The binder covers a patch of an RloB-like protein from Streptomyces where a loop bearing a tryptophan leads into a helix with hydrophobic side chains and several lysines. It is a helical minibinder of 67 residues. Every structure and binding outcome here comes from computation, not from experiment.

Target sequence: MGELARTPKPSGRPKSSRPSRETDLNRATDVRDSADQIMVVCGARTTEHDYLTGFKKHFKRSTLSVRVTKKPGSPLQVVQYAVDRWGGAGGDFDQVWCVVDVDEYQDLESAMRCASENDVELVVSNPCFEIWLLLHHTHHHTWVADYKALKILLKKYVDVPANKAVDFERQYHHLWRDAVKRARTLAEEGTEHKRNPSTRMWRLALTINGESVT

Starting binder: SREEFERRLRELLQGAREQFEVFRDTLAEAIAEGITPEEAEDLPDIYKKMVEHYNRELELLIEKYRQ

The predicted pose of the binder on its target:
């Protein structure tokens, strides 16, 4: 019986040195110490999750560990879930990001305030995530009503199936830097909720790829 | 001022023109590829929203500069 096992350290003192919930209390911590742990909560459906999962797999880096989780709901519901999840994770994540749409939601400003108060990064796409997808293929700066309008524009470049699935590798991987450049021209960062069209996805994409931009 | 109103009005109309040109060009490509009635079903709603958006922006601009 390995009695040298340190008790989990939720309290931080010698008595409880490691979270007790893990089946493996002190595994590979050297890798964990050198890799930032990022959680991304997608506020929508299949499309965002497929994209981000494909992005992280294609550009996997030893210095970052990214977990993508879905939470359907309004922007505030997504942020509250992310805050609760982060608080319950016992320090497992160094950063938490939420991906939400402007769309028809009424609680976006509350979500922005909640995210700011809890150090959660909020990615707003106006009117919705598909503007980010479109920017991979073309620049677009004129007002766009909603997903239906974006779907028509996007179908010029990619197949958009009814289930909204995304094949990141075939459809987007080689174009994401173009999307970053284009998205950065659409709005001052942090004002995306007021600027149609716009998206802050460029910041998240750079972050997942281990880059920073001032 | 009247000069500022005229400038903003020109900017608004230019934005509207650009958006309707993009819509037209996208439709022309879809027609050339054989658009179906199901694919066309959303077009009236999209067009209506585009017109409503710029009409509302024009109304707001006029009200802002009304004496």

Each mutant is made from the working design, the best binder so far, and compared with it.

Problem: Binder E39, in helix 2, forms a salt bridge with target K155. What does E to D at position 39 do?

Solution: Predicted affinity stays about the same, and the working design keeps E39. Aspartate also pairs with K155, so either length of acidic side chain seems to serve.

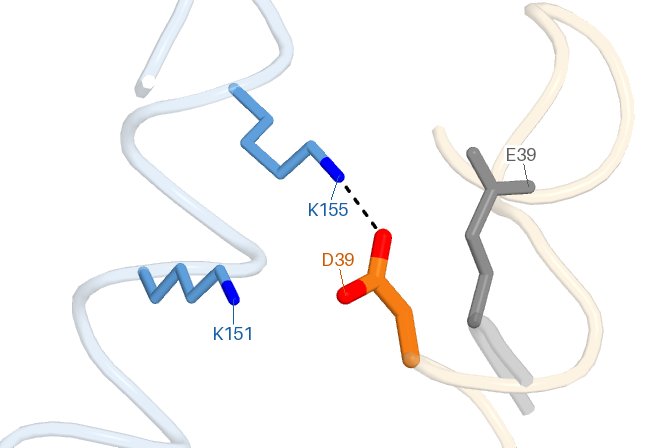
E to D at position 39, with the old side chain gray, the new one orange, and target K151 and K155 blue. Here and below, any dashes link polar atoms that lie close in one sampled model; some don't hold up in repeat predictions, and the text doesn't count them.

Problem: Binder H53, in helix 2, rests against W143 in the target's loop. How does H to E at position 53 fare?

Solution: The mutant is predicted to bind worse and is set aside. It cannot be placed reliably on the target, so its contacts are unknown. A charged carboxylate is probably a poor substitute for a ring beside tryptophan.

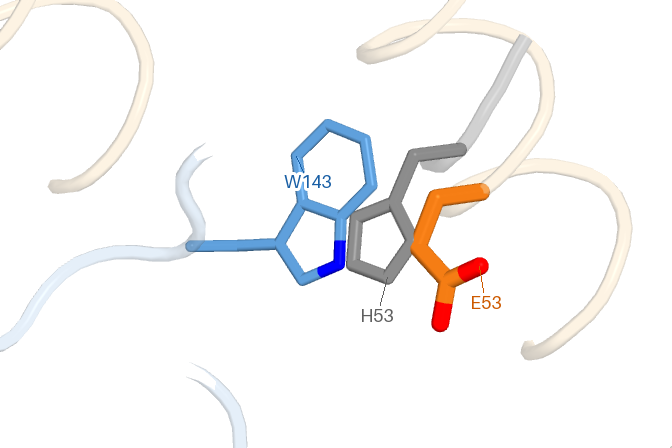
H to E at position 53, beside target W143.

Problem: In helix 2, binder D45 pairs with target K148 but also lies near the like charge of target D146. What follows from D to E at position 45?

Solution: The predicted effect is neutral, and D45 stays. Glutamate makes no lasting contact with the target, so losing an attraction and a repulsion together may even out.

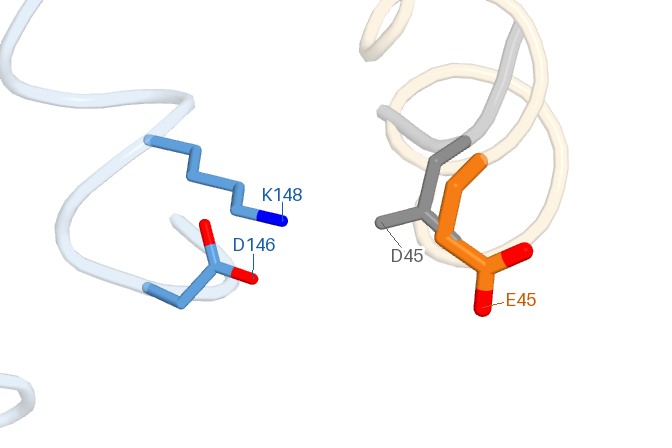
D to E at position 45, with target D146 and K148.

Problem: Binder D42, in helix 2, lies against target K148. What happens with D to W at position 42?

Solution: Computed binding goes down, and the mutation is dropped. No dependable bound arrangement emerges. The large indole may be hard to fit beside the lysine.

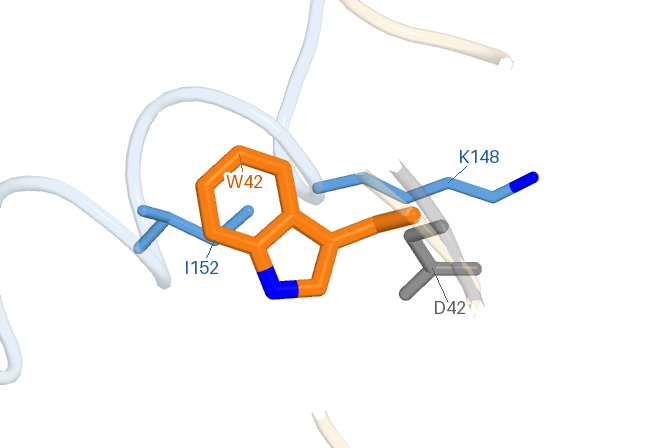
D to W at position 42, with the mutant laid onto the earlier design's pose near target K148 and I152.

Problem: With binder D42 still against target K148, how does D to N at position 42 compare?

Solution: The two are about level by the score, so D42 remains. Asparagine keeps the contact with K148, while binder E39 settles against target K155 and binder I46 loses target I152. A negative charge appears dispensable here.

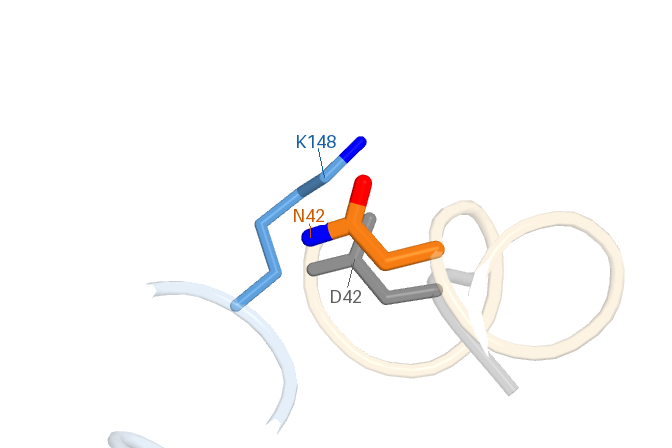
D to N at position 42, next to target K148.

Problem: Binder A30, in helix 1, has no consistent contact with the target. What is the effect of A to F at position 30?

Solution: Predicted affinity increases, and F30 enters the working design. The ring meets target I152, probably covering hydrophobic surface that alanine cannot reach. Elsewhere, binder E18 gains a hydrogen bond to target H141, and binder T26 takes over from E29 in lying against target K156.

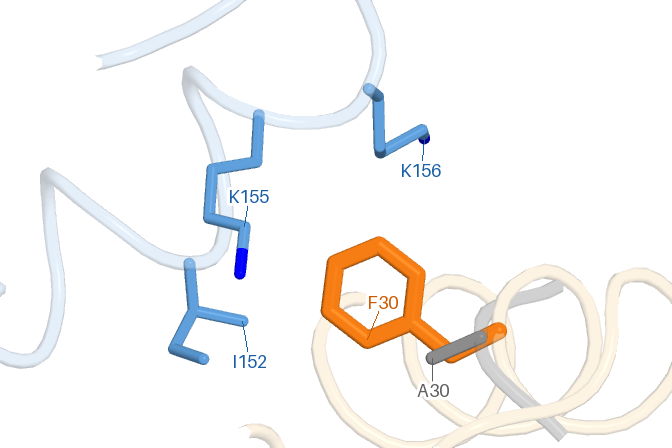
A to F at position 30, with target I152, K155 and K156.

Problem: Binder T26, in helix 1, now touches target L153 and K156. What comes of T to W at position 26?

Solution: This mutant is inferior by the score, so T26 is retained. Tryptophan reaches target A149, I152 and L153, but binder F30 loses its contact with I152. The bulky ring seems to displace a useful neighbour.

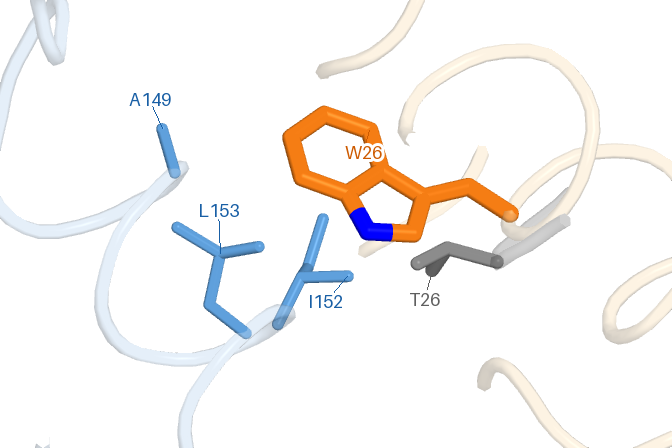
T to W at position 26, with the old binder laid onto the new pose near target A149, I152 and L153.

Problem: Binder A32, in helix 1, does not regularly touch the target. What does A to E at position 32 bring?

Solution: Computed binding is essentially unchanged, and A32 stays. Glutamate finds no partner on the target either, presumably because this position lies outside the interface.

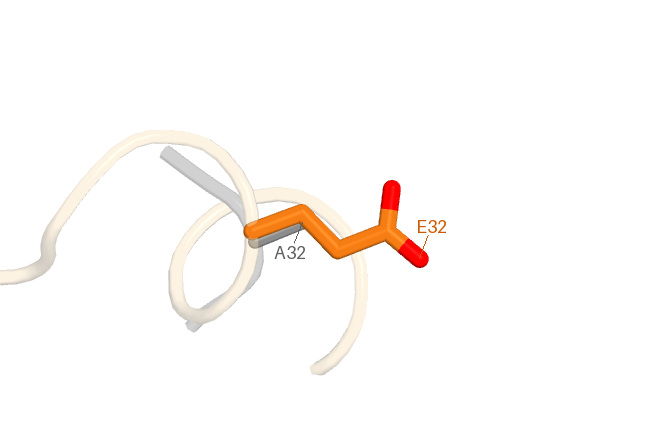
A to E at position 32, with no target residue close enough to be drawn.

Problem: Binder D42 contacts target K148 in this working design too. What results from D to G at position 42?

Solution: The predicted effect is strongly negative, and the mutation is rejected. The mutant's position on the target is uncertain. Glycine removes the side chain that meets K148 and tends to loosen helices, and either could explain why it fares so differently from asparagine.

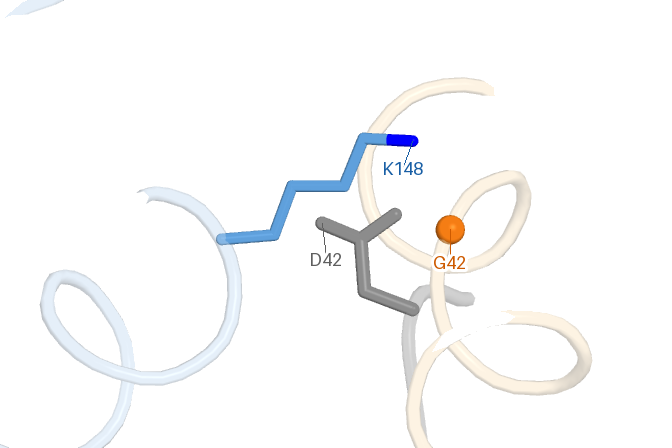
D to G at position 42, beside target K148.

Problem: The ring of binder H53 sits against target W143. How does H to F at position 53 turn out?

Solution: Predicted affinity decreases, so H53 is kept. Phenylalanine still touches W143, while binder E29 replaces T26 against target K156. Since neither glutamate nor phenylalanine matches histidine, the site may prefer a compact ring that can also form hydrogen bonds.

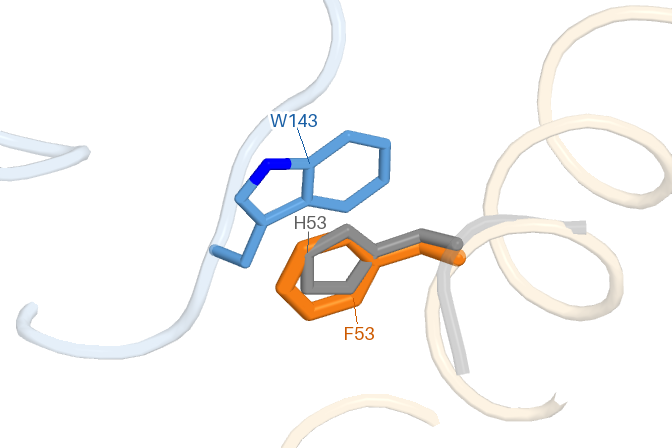
H to F at position 53, with target W143.

Problem: Binder K49, in helix 2, touches target A145 and forms a salt bridge with target D146. What does K to Y at position 49 do?

Solution: The mutant is predicted to bind far worse and is discarded. Its modelled complex is too uncertain to read contacts from. Tyrosine cannot supply the positive charge, and its rigid ring may also crowd the loop.

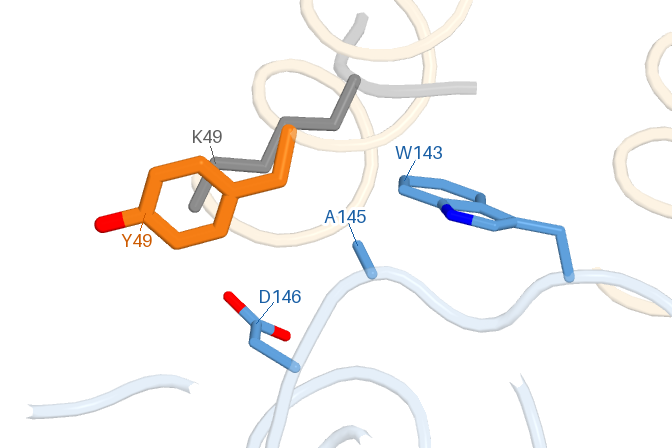
K to Y at position 49, with target W143, A145 and D146.

Problem: Binder I46, in helix 2, nestles against target K148, A149 and I152. What about I to W at position 46?

Solution: Predicted affinity hardly moves, and I46 remains. Tryptophan contacts target A149, I152 and L153, and binder V22 and L43 now reach target H140 and I152, respectively. However, binder T26 loses target L153, binder D42 loses target K148, and binder E39 gives up its salt bridge to target K155. The gains and losses plausibly cancel.

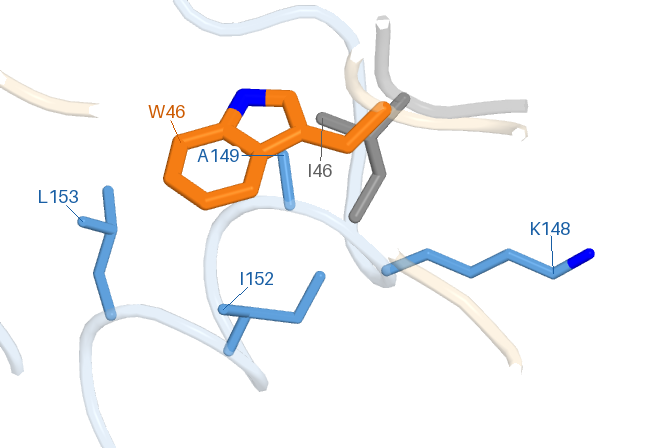
I to W at position 46, among target K148, A149, I152 and L153.

Problem: Binder L43, in helix 2, makes no persistent contact with the target. How does L to F at position 43 compare?

Solution: It is superior by the score, and F43 is carried forward. The ring joins binder F30 and I46 around target I152, likely burying that hydrophobic side chain more fully.

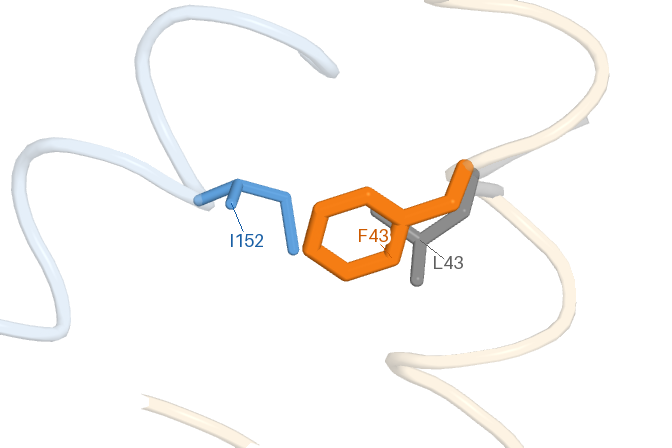
L to F at position 43, beside target I152.

Problem: Binder E18, in helix 1, forms a hydrogen bond with target H141. What follows from E to K at position 18?

Solution: The predicted effect is negative, and E18 stays. Lysine loses the hydrogen bond and only grazes target T142, which suggests that an acceptor such as carboxylate better suits this end of the loop.

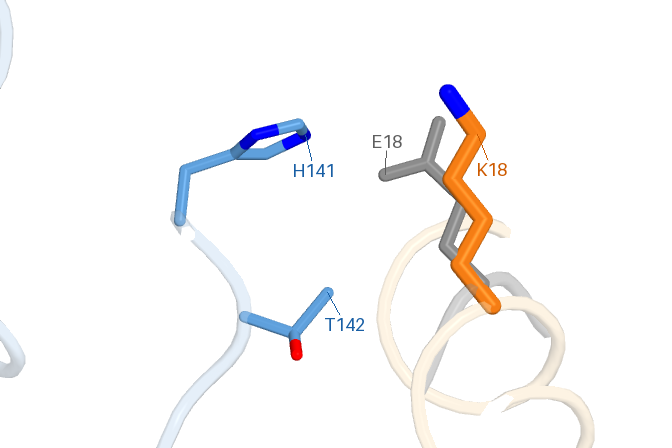
E to K at position 18, with target H141 and T142.

Problem: Binder F43 leans on target I152. What happens with F to M at position 43?

Solution: Computed binding goes down sharply, so the working design keeps F43. Methionine only brushes I152, and binder T26 loses its contact with target L153. Leucine and methionine are both hydrophobic, so the advantage of phenylalanine probably lies in its broad, rigid shape.

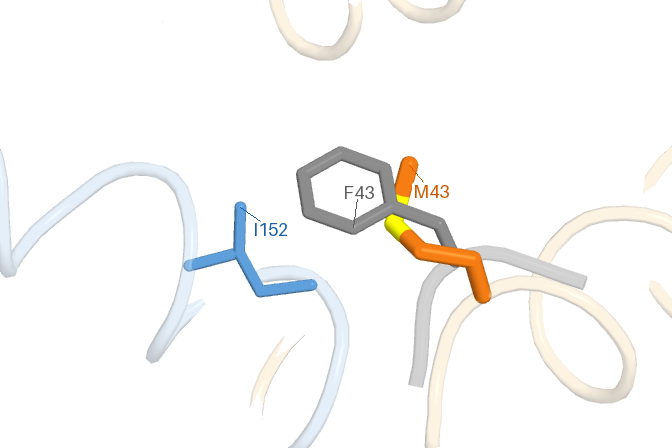
F to M at position 43, next to target I152.

Problem: Binder K49 still lies along target A145 and pairs with target D146. What is the effect of K to L at position 49?

Solution: This mutant is predicted to bind worse, and K49 is retained. Leucine keeps the A145 contact but has no salt bridge, and binder D45 no longer sits near the like charge of D146. Both replacements point to a role for the positive charge, with leucine perhaps easier to accommodate than tyrosine.

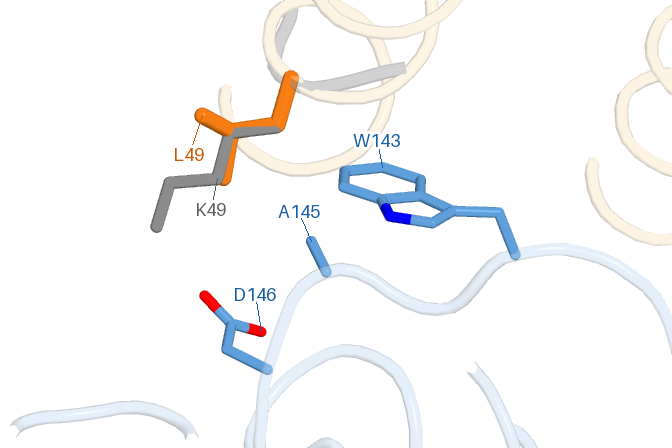
K to L at position 49, with target W143, A145 and D146.

Problem: Binder Q19, in helix 1, contacts target T142 and W143 and forms a hydrogen bond to the backbone of W143. What comes of Q to G at position 19?

Solution: Computed binding goes up by a large margin, and G19 joins the working design. Glycine makes only slight contact with T142, but binder M50 in helix 2 now rests against W143. Removing the side chain may let the tryptophan settle closer to the binder, a fit apparently worth more than the lost hydrogen bond.

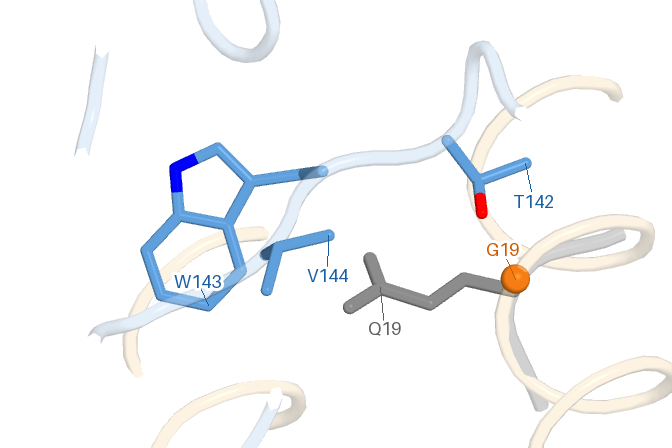
Q to G at position 19, with target T142, W143 and V144.

Problem: Binder D42 now both touches target K148 and forms a salt bridge with it. How does D to E at position 42 fare?

Solution: The mutant is predicted to bind about equally well, so D42 stays. Glutamate keeps both interactions with K148 and also reaches target I152. Together with the asparagine result, this suggests that several polar side chains of moderate size fit here.

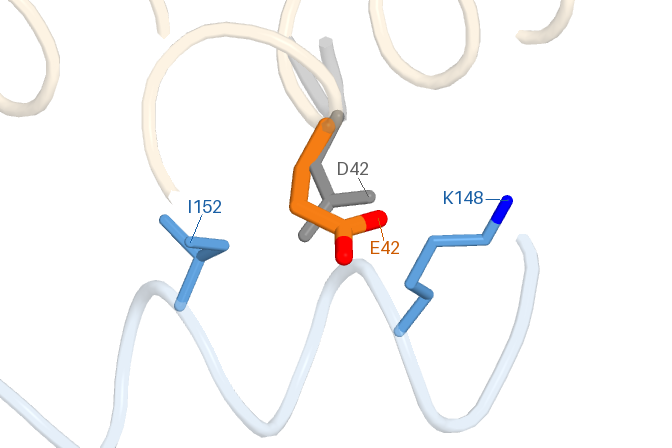
D to E at position 42, with target K148 and I152.

The best design of the series carries A to F at position 30, L to F at position 43 and Q to G at position 19. It is predicted to bind far better than the starting binder, and its interface is modelled with confidence.

Final binder: SREEFERRLRELLQGAREGFEVFRDTLAEFIAEGITPEEAEDFPDIYKKMVEHYNRELELLIEKYRQ

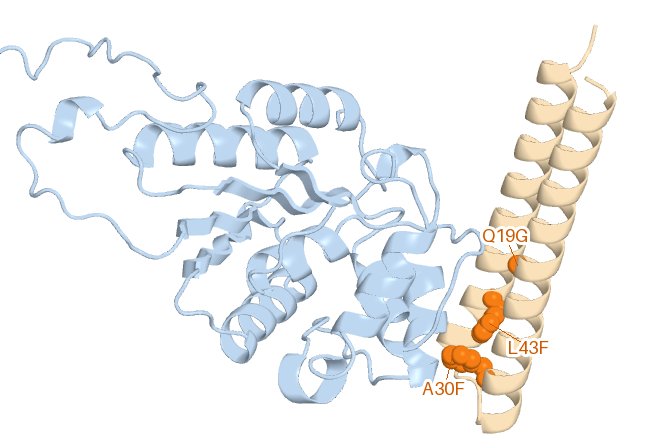
The whole final complex, with the target pale blue, the binder pale orange, and the side chains that differ from the start as orange spheres.

Against the target's helix, the predictions favor a hydrophobic cluster around I152, built from binder F30, F43 and I46. Phenylalanine ranks above alanine at position 30, and above leucine and methionine at 43. Further bulk brings no predicted gain: tryptophan is neutral at 46 and unfavorable at 26, where the smaller threonine forms a hydrogen bond with target K156 in the final model.

Against the target's loop, they favor room for W143, with glycine at binder position 19 and binder K49, M50 and H53 around the tryptophan. Histidine is preferred at 53, where it both touches W143 and forms a hydrogen bond with it in the final model. Position 49 does best with lysine facing target D146, and position 18 with glutamate facing target H141.

The binder's acidic positions 39, 42 and 45, opposite target K155 and K148, accept either aspartate or glutamate, and 42 also accepts asparagine. The predictions argue against glycine or tryptophan at 42, an uncharged residue at 49, lysine at 18, and glutamate or phenylalanine at 53.